The target was a bacterial ATP synthase F1 complex delta/epsilon subunit N-terminal domain-containing protein.

Target sequence: MAVTFHLEILTPNGSELDEQVVSIVAPGELGYLGVLANHAPLITTLSIGDLKVTFEGNREKHYRITGGILKVARNEAVLLTESIEESGE

Starting minibinder sequence: SLKKKLKKKIYKNLLKFYKKLKKKGYKKLIKKMLRKFFGPDKNSEVVLPPGGGPGADPNQDPFDPSLAVSLETLKKEFEEALKKA

Predicted starting complex, target first:
């Protein structure tokens, strides 16, 4: 069974995603960063770029975000961004 | 210092998001944002992004205690930044 963590994505319009996920790859300021379940606690800023979210069953969704802030702790992640759009892949 | 610079960048981005929510009157979403970022365990520590010195290799351990800060400290400093804004 895949180990998951809780991801919530917030914009000024509300909660855009609130699911259990296997991993994310986010556009950090110094390059892309990966987050798996039980990642050590961090807070970092994100750049404009691509966000990849992997769900159970190896299903992937790709999003375009306009930067923001990511906090990871206690097997939860919250991502704040001004806008997010699924990139169709 | 690097830690202070990284904290300042985080506060700037968090303030921008907070102000947009406050302008829209989204009190419940503001409360959710603050709870997710600063609570519930205020004694937990988080690491800000790692910094490298001149000539440092990129794949250092992501946990760097010189960049660790408590959530209580972050919350207090953010609240002070709100008063100045």
């Amino acid at each position: 069974m895949a180990v998951t963590f809780h991801l919530e994505i917030l914009t000024p319009n509300g909660s855009e995603l609130d699911e259990q996920v296997v991993s994310i790859v986010a556009p950090g300021e110094l390059g892309y960063l990966g987050v798996l379940a039980n990642h050590a606690p961090l807070i970092t800023t994100l750049s404009i770029g691509d966000l990849k979210v992997t769900f159970e069953g190896n299903r992937e969704k790709h999003y375009r975000i306009t930067g923001g802030i990511l906090k990871v702790a206690r097997n939860e992640a919250v991502l704040l961004t001004e806008s997010i759009e699924e990139s169709g892949e | 210092s690097l830690k202070k610079k990284l904290k300042k960048k985080i506060y700037k981005n968090l303030l921008k998001f907070y102000k947009k929510l406050k302008k829209k009157g989204y009190k419940k979403l503001i409360k959710k944002m603050l709870r997710k970022f600063f609570g519930p365990d205020k004694n937990s520590e988080v690491v800000l992004p790692p910094g490298g010195g001149p000539g440092a290799d990129p794949n250092q351990d992501p946990f760097d205690p010189s960049l660790a800060v408590s959530l209580e400290t972050l919350k207090k400093e953010f609240e002070e930044a709100l008063k100045k804004a």

All structures, and the effect of every edit on binding, were computed rather than measured.

When L48I was introduced into the binder, predicted binding stayed about the same. The original loop leucine only grazed target I43, whereas isoleucine packed against it. Elsewhere, binder I10 gained contact with target T44, and a backbone hydrogen bond between binder F37 and target K71 disappeared. These small changes may have offset one another. The starting design remained the template, the best design so far and the basis for the next variant.

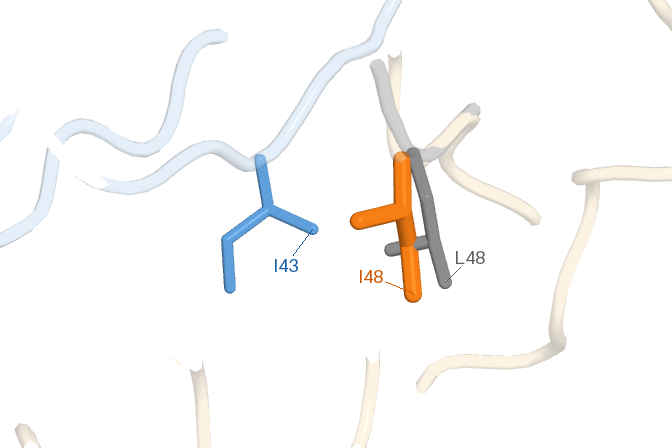
The L48I edit beside target I43, with the old side chain in gray, the new one in orange and target residues in blue. These views use one predicted model apiece and draw its polar contacts as dashes; the discussion ignores those that don't recur across predictions.

After E45M, the binder was predicted to hold the target about as tightly as the template did. Glutamate and methionine alike lay at the margin of the interface, on the binder's strand, just brushing target P41. Binder G39 gained a backbone hydrogen bond to target K71, but the edited side chain found no new partner, and the edit was not kept.

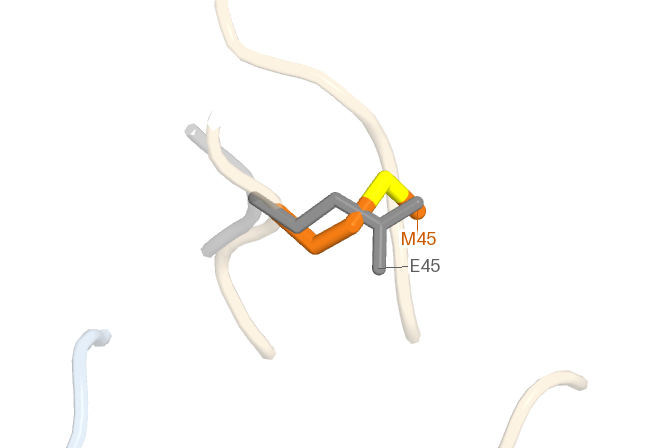
The E45M edit, with no target residue near enough to be drawn.

What F17Q and L71Y together produced was far weaker predicted binding. In the template, F17 on the first helix lay against target L10, T11, P12 and L80, while binder L71 on the third helix only skimmed target I43 and K71. The variant could not be placed on the target with confidence, so its contacts were unknown. A polar glutamine would plausibly suit that largely nonpolar patch poorly, although the bulkier tyrosine could also have contributed. Both edits were discarded.

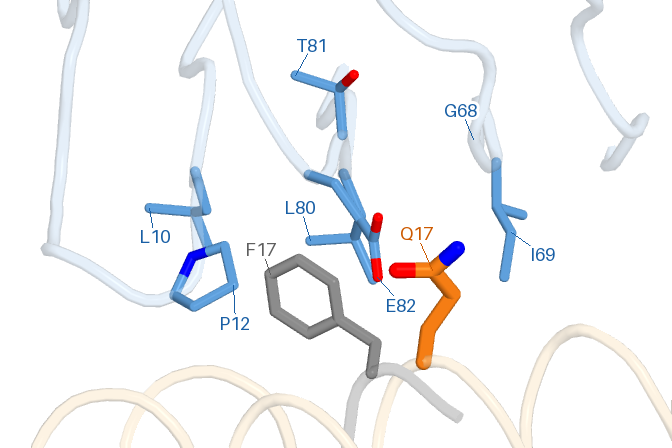
The F17Q edit, with the variant laid onto the earlier design's pose, among target residues including L10, P12 and L80.

With K24P in the binder, modelled binding weakened. The lysine, at the end of the first helix, had formed a hydrogen bond with target N13, whereas proline made no persistent contact. Binder L29 also lost contact with target L10, and binder F37 with target V78. Proline lacks a backbone amide hydrogen and may have disturbed the helix end as well as removing a polar contact. The template was retained.

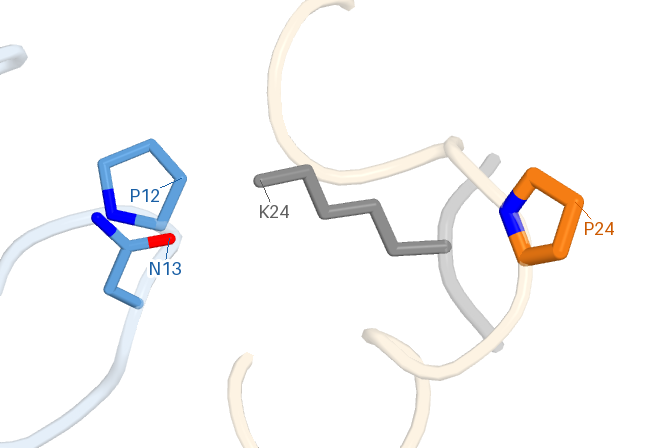
The K24P edit near target P12 and N13.

After L29F and L74R, the binder's predicted hold was far looser than the template's. On the second helix, L29 had packed against target L10 and G14, while phenylalanine met L10, T11, P12 and L80. On the third, L74 had grazed target I43, and arginine found no stable partner. The binder shifted, gaining some contacts, but its I10, N13 and F17 parted from target I43, I69 and L10, respectively. The new ring may have crowded the patch occupied by F17, though the edits' effects could not be separated. Neither was kept.

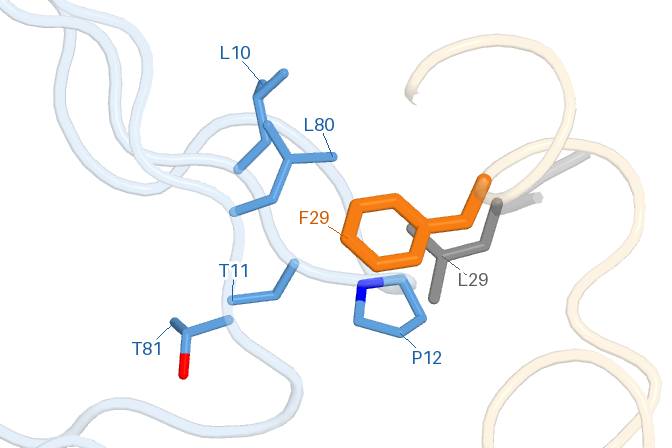
The L29F edit beside target L10, T11, P12 and L80, with the old binder laid onto the new pose.

What F37M produced was tighter predicted binding. The phenylalanine, on the second helix, had packed against target I43, I69, K71, V78 and L80. Methionine kept these partners except V78, and the backbone hydrogen bond to target K71 now came from binder G39 instead of residue 37. A flexible, unbranched side chain may have fitted this mostly hydrophobic surface more comfortably than a rigid ring. This variant became the template.

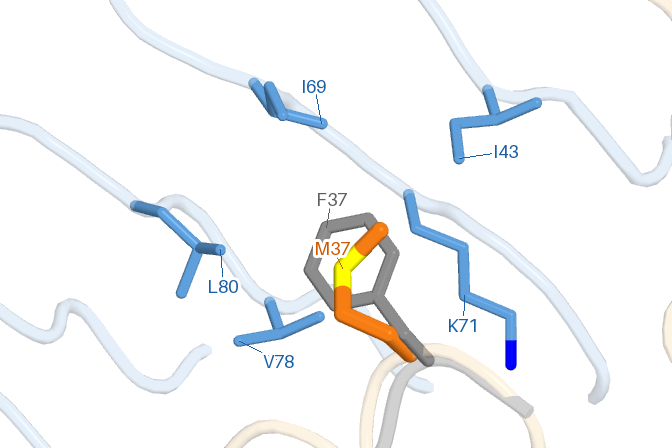
The F37M edit among target I43, I69, K71, V78 and L80.

When K20V was introduced, computed binding changed little. On the first helix, lysine had packed against target P12 and E82 and formed a salt bridge with the latter. Valine retained only P12, and binder K32 also stopped packing against target E8. The salt bridge appeared dispensable, as solvent-exposed ion pairs often are. The template was unchanged.

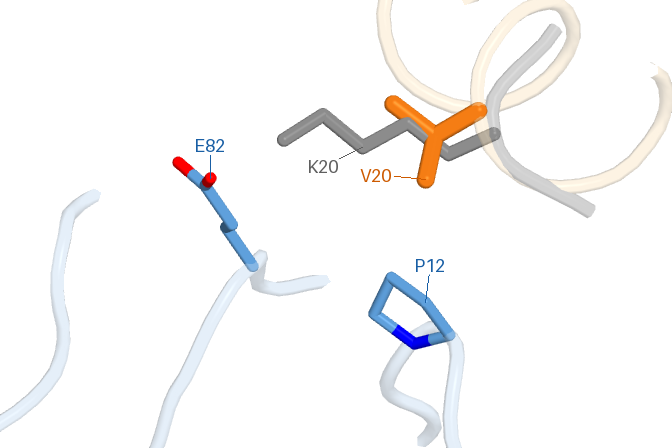
The K20V edit beside target P12 and E82.

After N13K, the binder was predicted to grip the target more tightly than the template did. The asparagine on the first helix had packed only against target I69. Lysine lay along target T45, G68 and I69, donated a hydrogen bond to the backbone of L46, and formed a salt bridge with E29, which binder K9 relinquished. Since that bridge merely changed hands, the gain may have owed more to a better fit against the surface than to charge. The edit was carried forward.

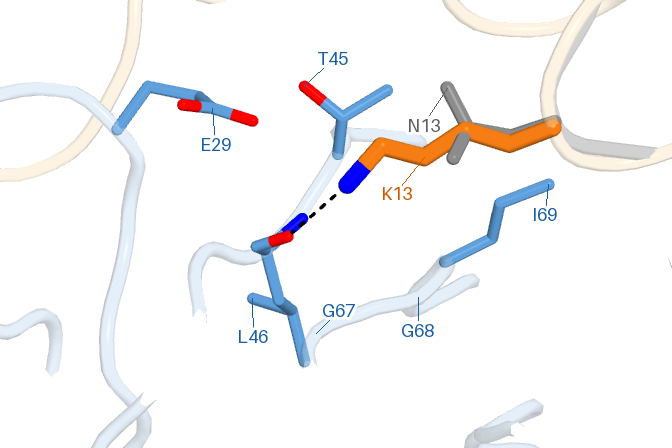
The N13K edit among target E29, T45, L46, G68 and I69.

What P49V and K75E jointly produced was stronger modelled binding. The proline, in the loop following the binder's strand, had packed against target L42 and T44. Valine still touched L42 and added backbone hydrogen bonds with target I43 and T44. Position 75, on the third helix, had no lasting contact with either side chain. Elsewhere, binder D41 gained a salt bridge with target R74 and binder L74 packed against target I43, while binder P58 and N59 lost contacts around target L36, A37 and H39. Valine offers the amide hydrogen that proline lacks and may have extended the strand pairing, but neither edit was tested alone. Both entered the template.

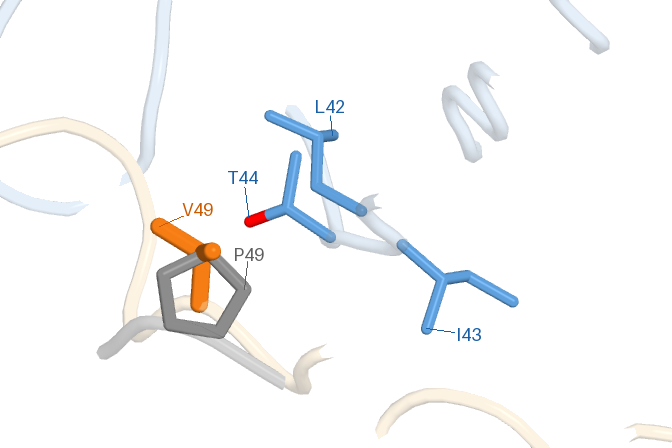
The P49V edit alongside target L42, I43 and T44.

With D57W in place, predicted binding stayed about level. The aspartate, in the binder's long loop, had no consistent target contact, and even tryptophan only grazed target G34. Binder L74 meanwhile lost its packing against target I43. The large ring apparently found little to bury itself against, and it was not adopted.

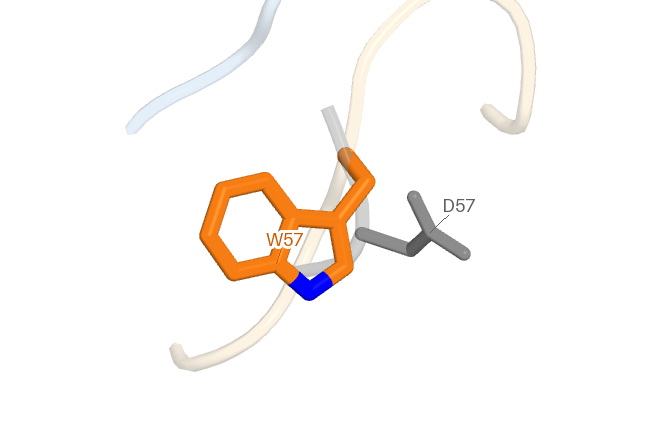
The D57W edit, with no target residue close enough to appear.

After K24F and M37W, the binder was expected to hold the target far more loosely than the template did. Phenylalanine at the end of the first helix gave up the hydrogen bond to target N13 without replacing it. Methionine 37 had been touching target I69, K71 and L80, and tryptophan added I43, L70, V78 and a backbone hydrogen bond to K71. However, binder K32, L48 and L71 lost their packing against target E8, I43 and K71, respectively. The indole may have wedged neighbouring surfaces apart, although K24F could share responsibility. Both edits were dropped.

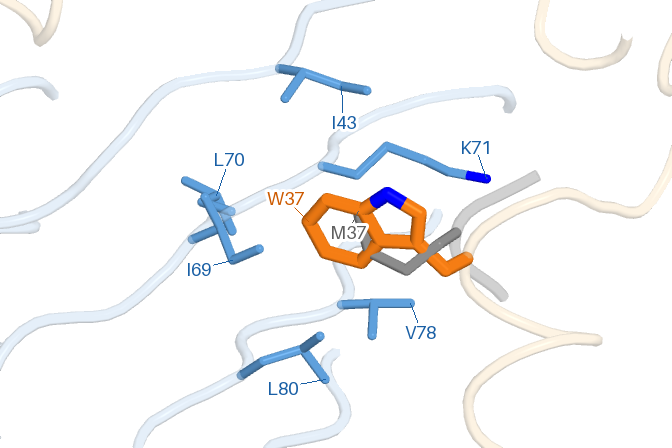
The M37W edit among target I43, I69, L70, K71, V78 and L80.

What K13T produced was essentially unaltered predicted binding. Threonine still packed against target G68 and I69, but lacked the lysine's contact with T45, its hydrogen bond to L46 and its salt bridge with E29. Those polar interactions therefore seemed inessential, and packing at G68, which both residues shared and the original asparagine lacked, may have mattered more. Lysine stayed in the template.

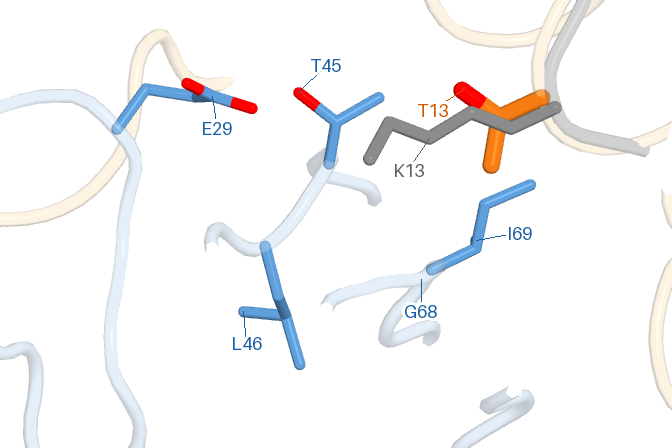
The K13T edit near target E29, T45, L46, G68 and I69.

When K16R was introduced, modelled binding remained much the same. Both side chains, projecting from the first helix, made only glancing contact with target E82. The exchange preserved the positive charge and created no new interaction, and it was not carried forward.

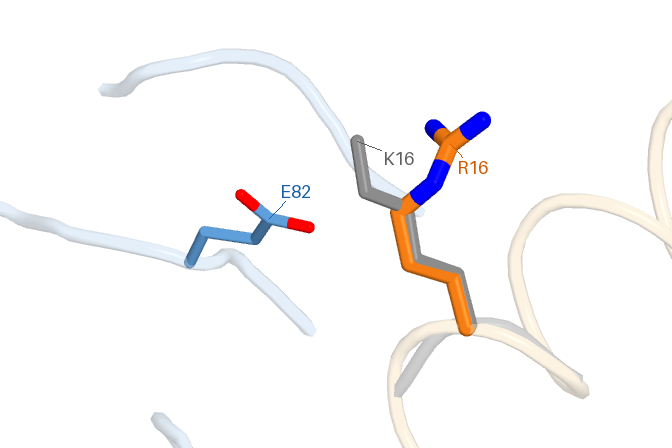
The K16R edit beside target E82.

After L6I and K13P, the binder's computed hold was far weaker than the template's. Neither leucine nor isoleucine at position 6, early in the first helix, engaged the target consistently. Proline at 13 lost the lysine's polar interactions and only brushed target T45 and I69, while binder K32 and L74 stopped packing against target E8 and I43, respectively. Because threonine had been tolerated without those polar interactions, distortion of the helix by proline was the likelier cause, though L6I was not excluded. The template stood.

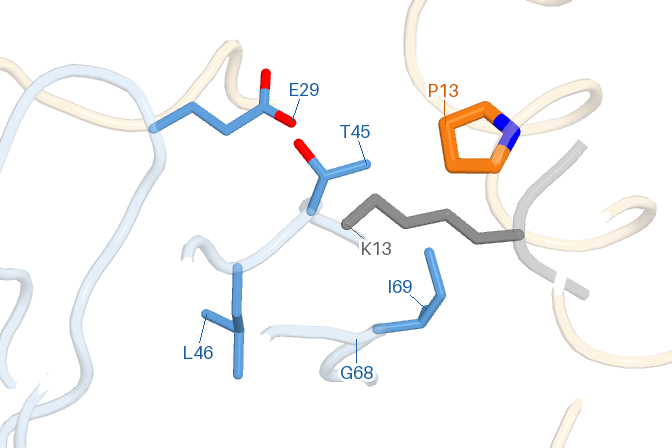
The K13P edit near target E29, T45, L46, G68 and I69.

What A56F produced was little change in predicted binding. Neither alanine nor phenylalanine at this position in the long loop made a sustained contact with the target. The added hydrophobic surface thus had no evident partner, and the edit was set aside.

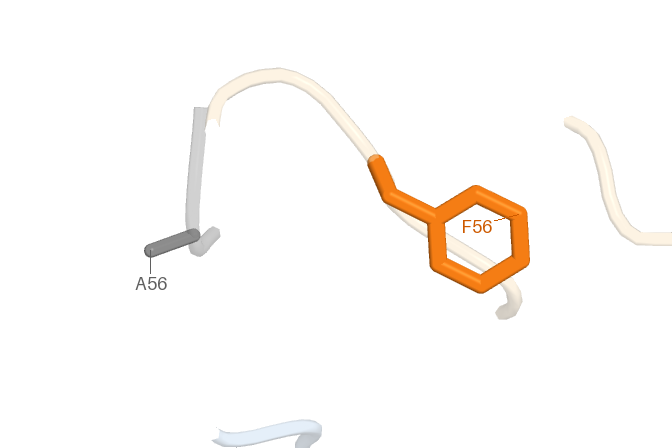
The A56F edit, with the old binder laid onto the new pose and no target residue within drawing range.

With V46F in the binder, predicted binding weakened sharply. The valine, on the binder's strand, had packed against target P41, L42 and I43. Phenylalanine kept these partners and reached target K71 and A73, but binder L48 lost its packing against target I43, V49 against L42, and K32 against E8. The ring was probably too large for the site and pushed the adjoining segment out of position. Valine was retained.

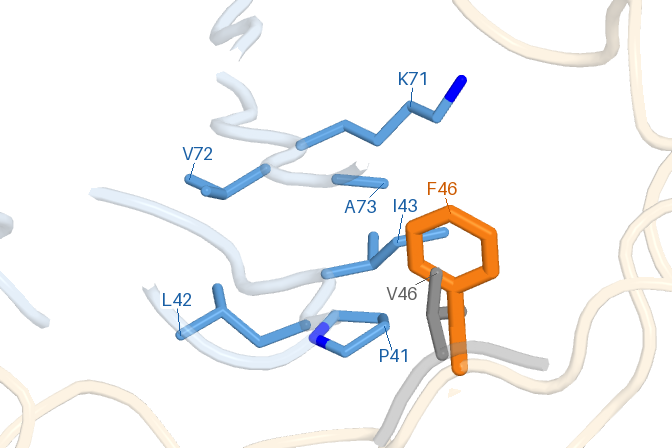
The V46F edit among target P41, L42, I43, K71, V72 and A73.

After L48Y, the binder was predicted to hold the target more loosely than the template did. Both leucine and tyrosine packed against target I43, but with tyrosine, binder L74 no longer did. A new salt bridge from binder K9 to target E29, and new contacts from binder N59 to target L36 and H39, did not compensate. Given that isoleucine had been tolerated earlier, the larger aromatic side chain may have crowded the residues around target I43. The edit was not kept.

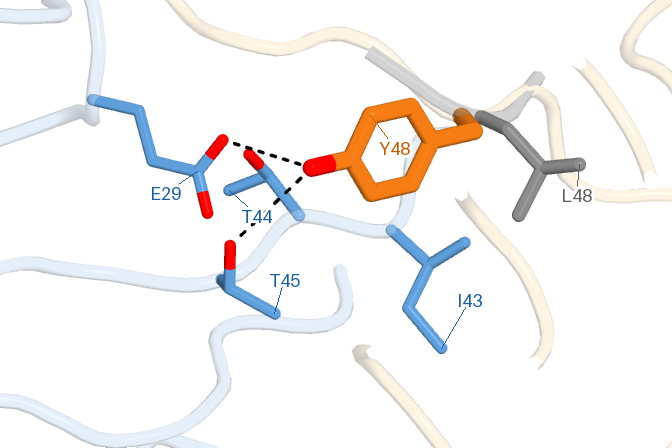
The L48Y edit near target E29, I43, T44 and T45.

The best design overall carried N13K, F37M, P49V and K75E. It was predicted to bind far better than the starting design, with a confidently modelled interface.

Final sequence: SLKKKLKKKIYKKLLKFYKKLKKKGYKKLIKKMLRKMFGPDKNSEVVLVPGGGPGADPNQDPFDPSLAVSLETLEKEFEEALKKA

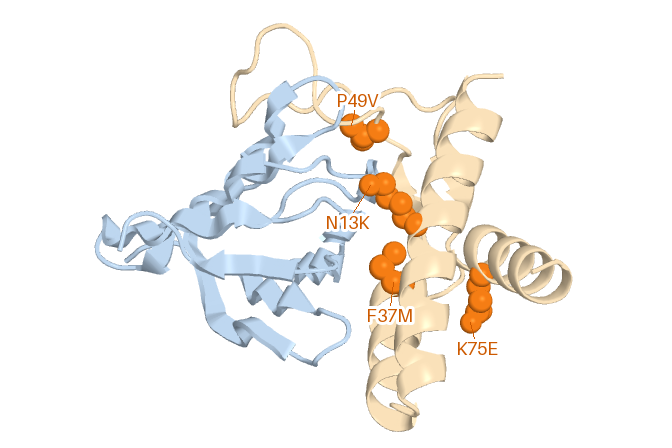
The final complex, with the target in pale blue, the binder in pale orange and the side chains that differ from the start as orange spheres.

The predictions favored a binder that combined hydrophobic packing from its helices with backbone pairing along target P41 to T44. Binder F17 and L29 covered the patch around target L10, which appeared to suit an aromatic residue at 17 and an aliphatic one at 29, although both were changed only in paired edits. Against target I69, K71 and L80, flexible methionine at binder position 37 was preferred to phenylalanine. Position 13 accepted lysine or threonine, both of which packed against target G68 and I69. Along the paired strand, the predictions favored compact valine at binder position 46, leucine or isoleucine at 48, and probably a residue at 49 whose backbone could donate a hydrogen bond.

The salt bridges from binder positions 13 and 20 appeared individually optional, and edits at the peripheral positions 16, 45, 56 and 57 brought no predicted gain. Binder K24 seemed worth keeping, since both variants that lost its hydrogen bond to target N13 fared worse, though each had another possible cause. The predictions disfavored proline in the first helix and aromatic rings at 46 and 48, and possibly phenylalanine at 29 and tryptophan at 37. Enlarged side chains often touched more of the target themselves while their neighbours lost contact, so the modelled interface rewarded a close fit over added bulk.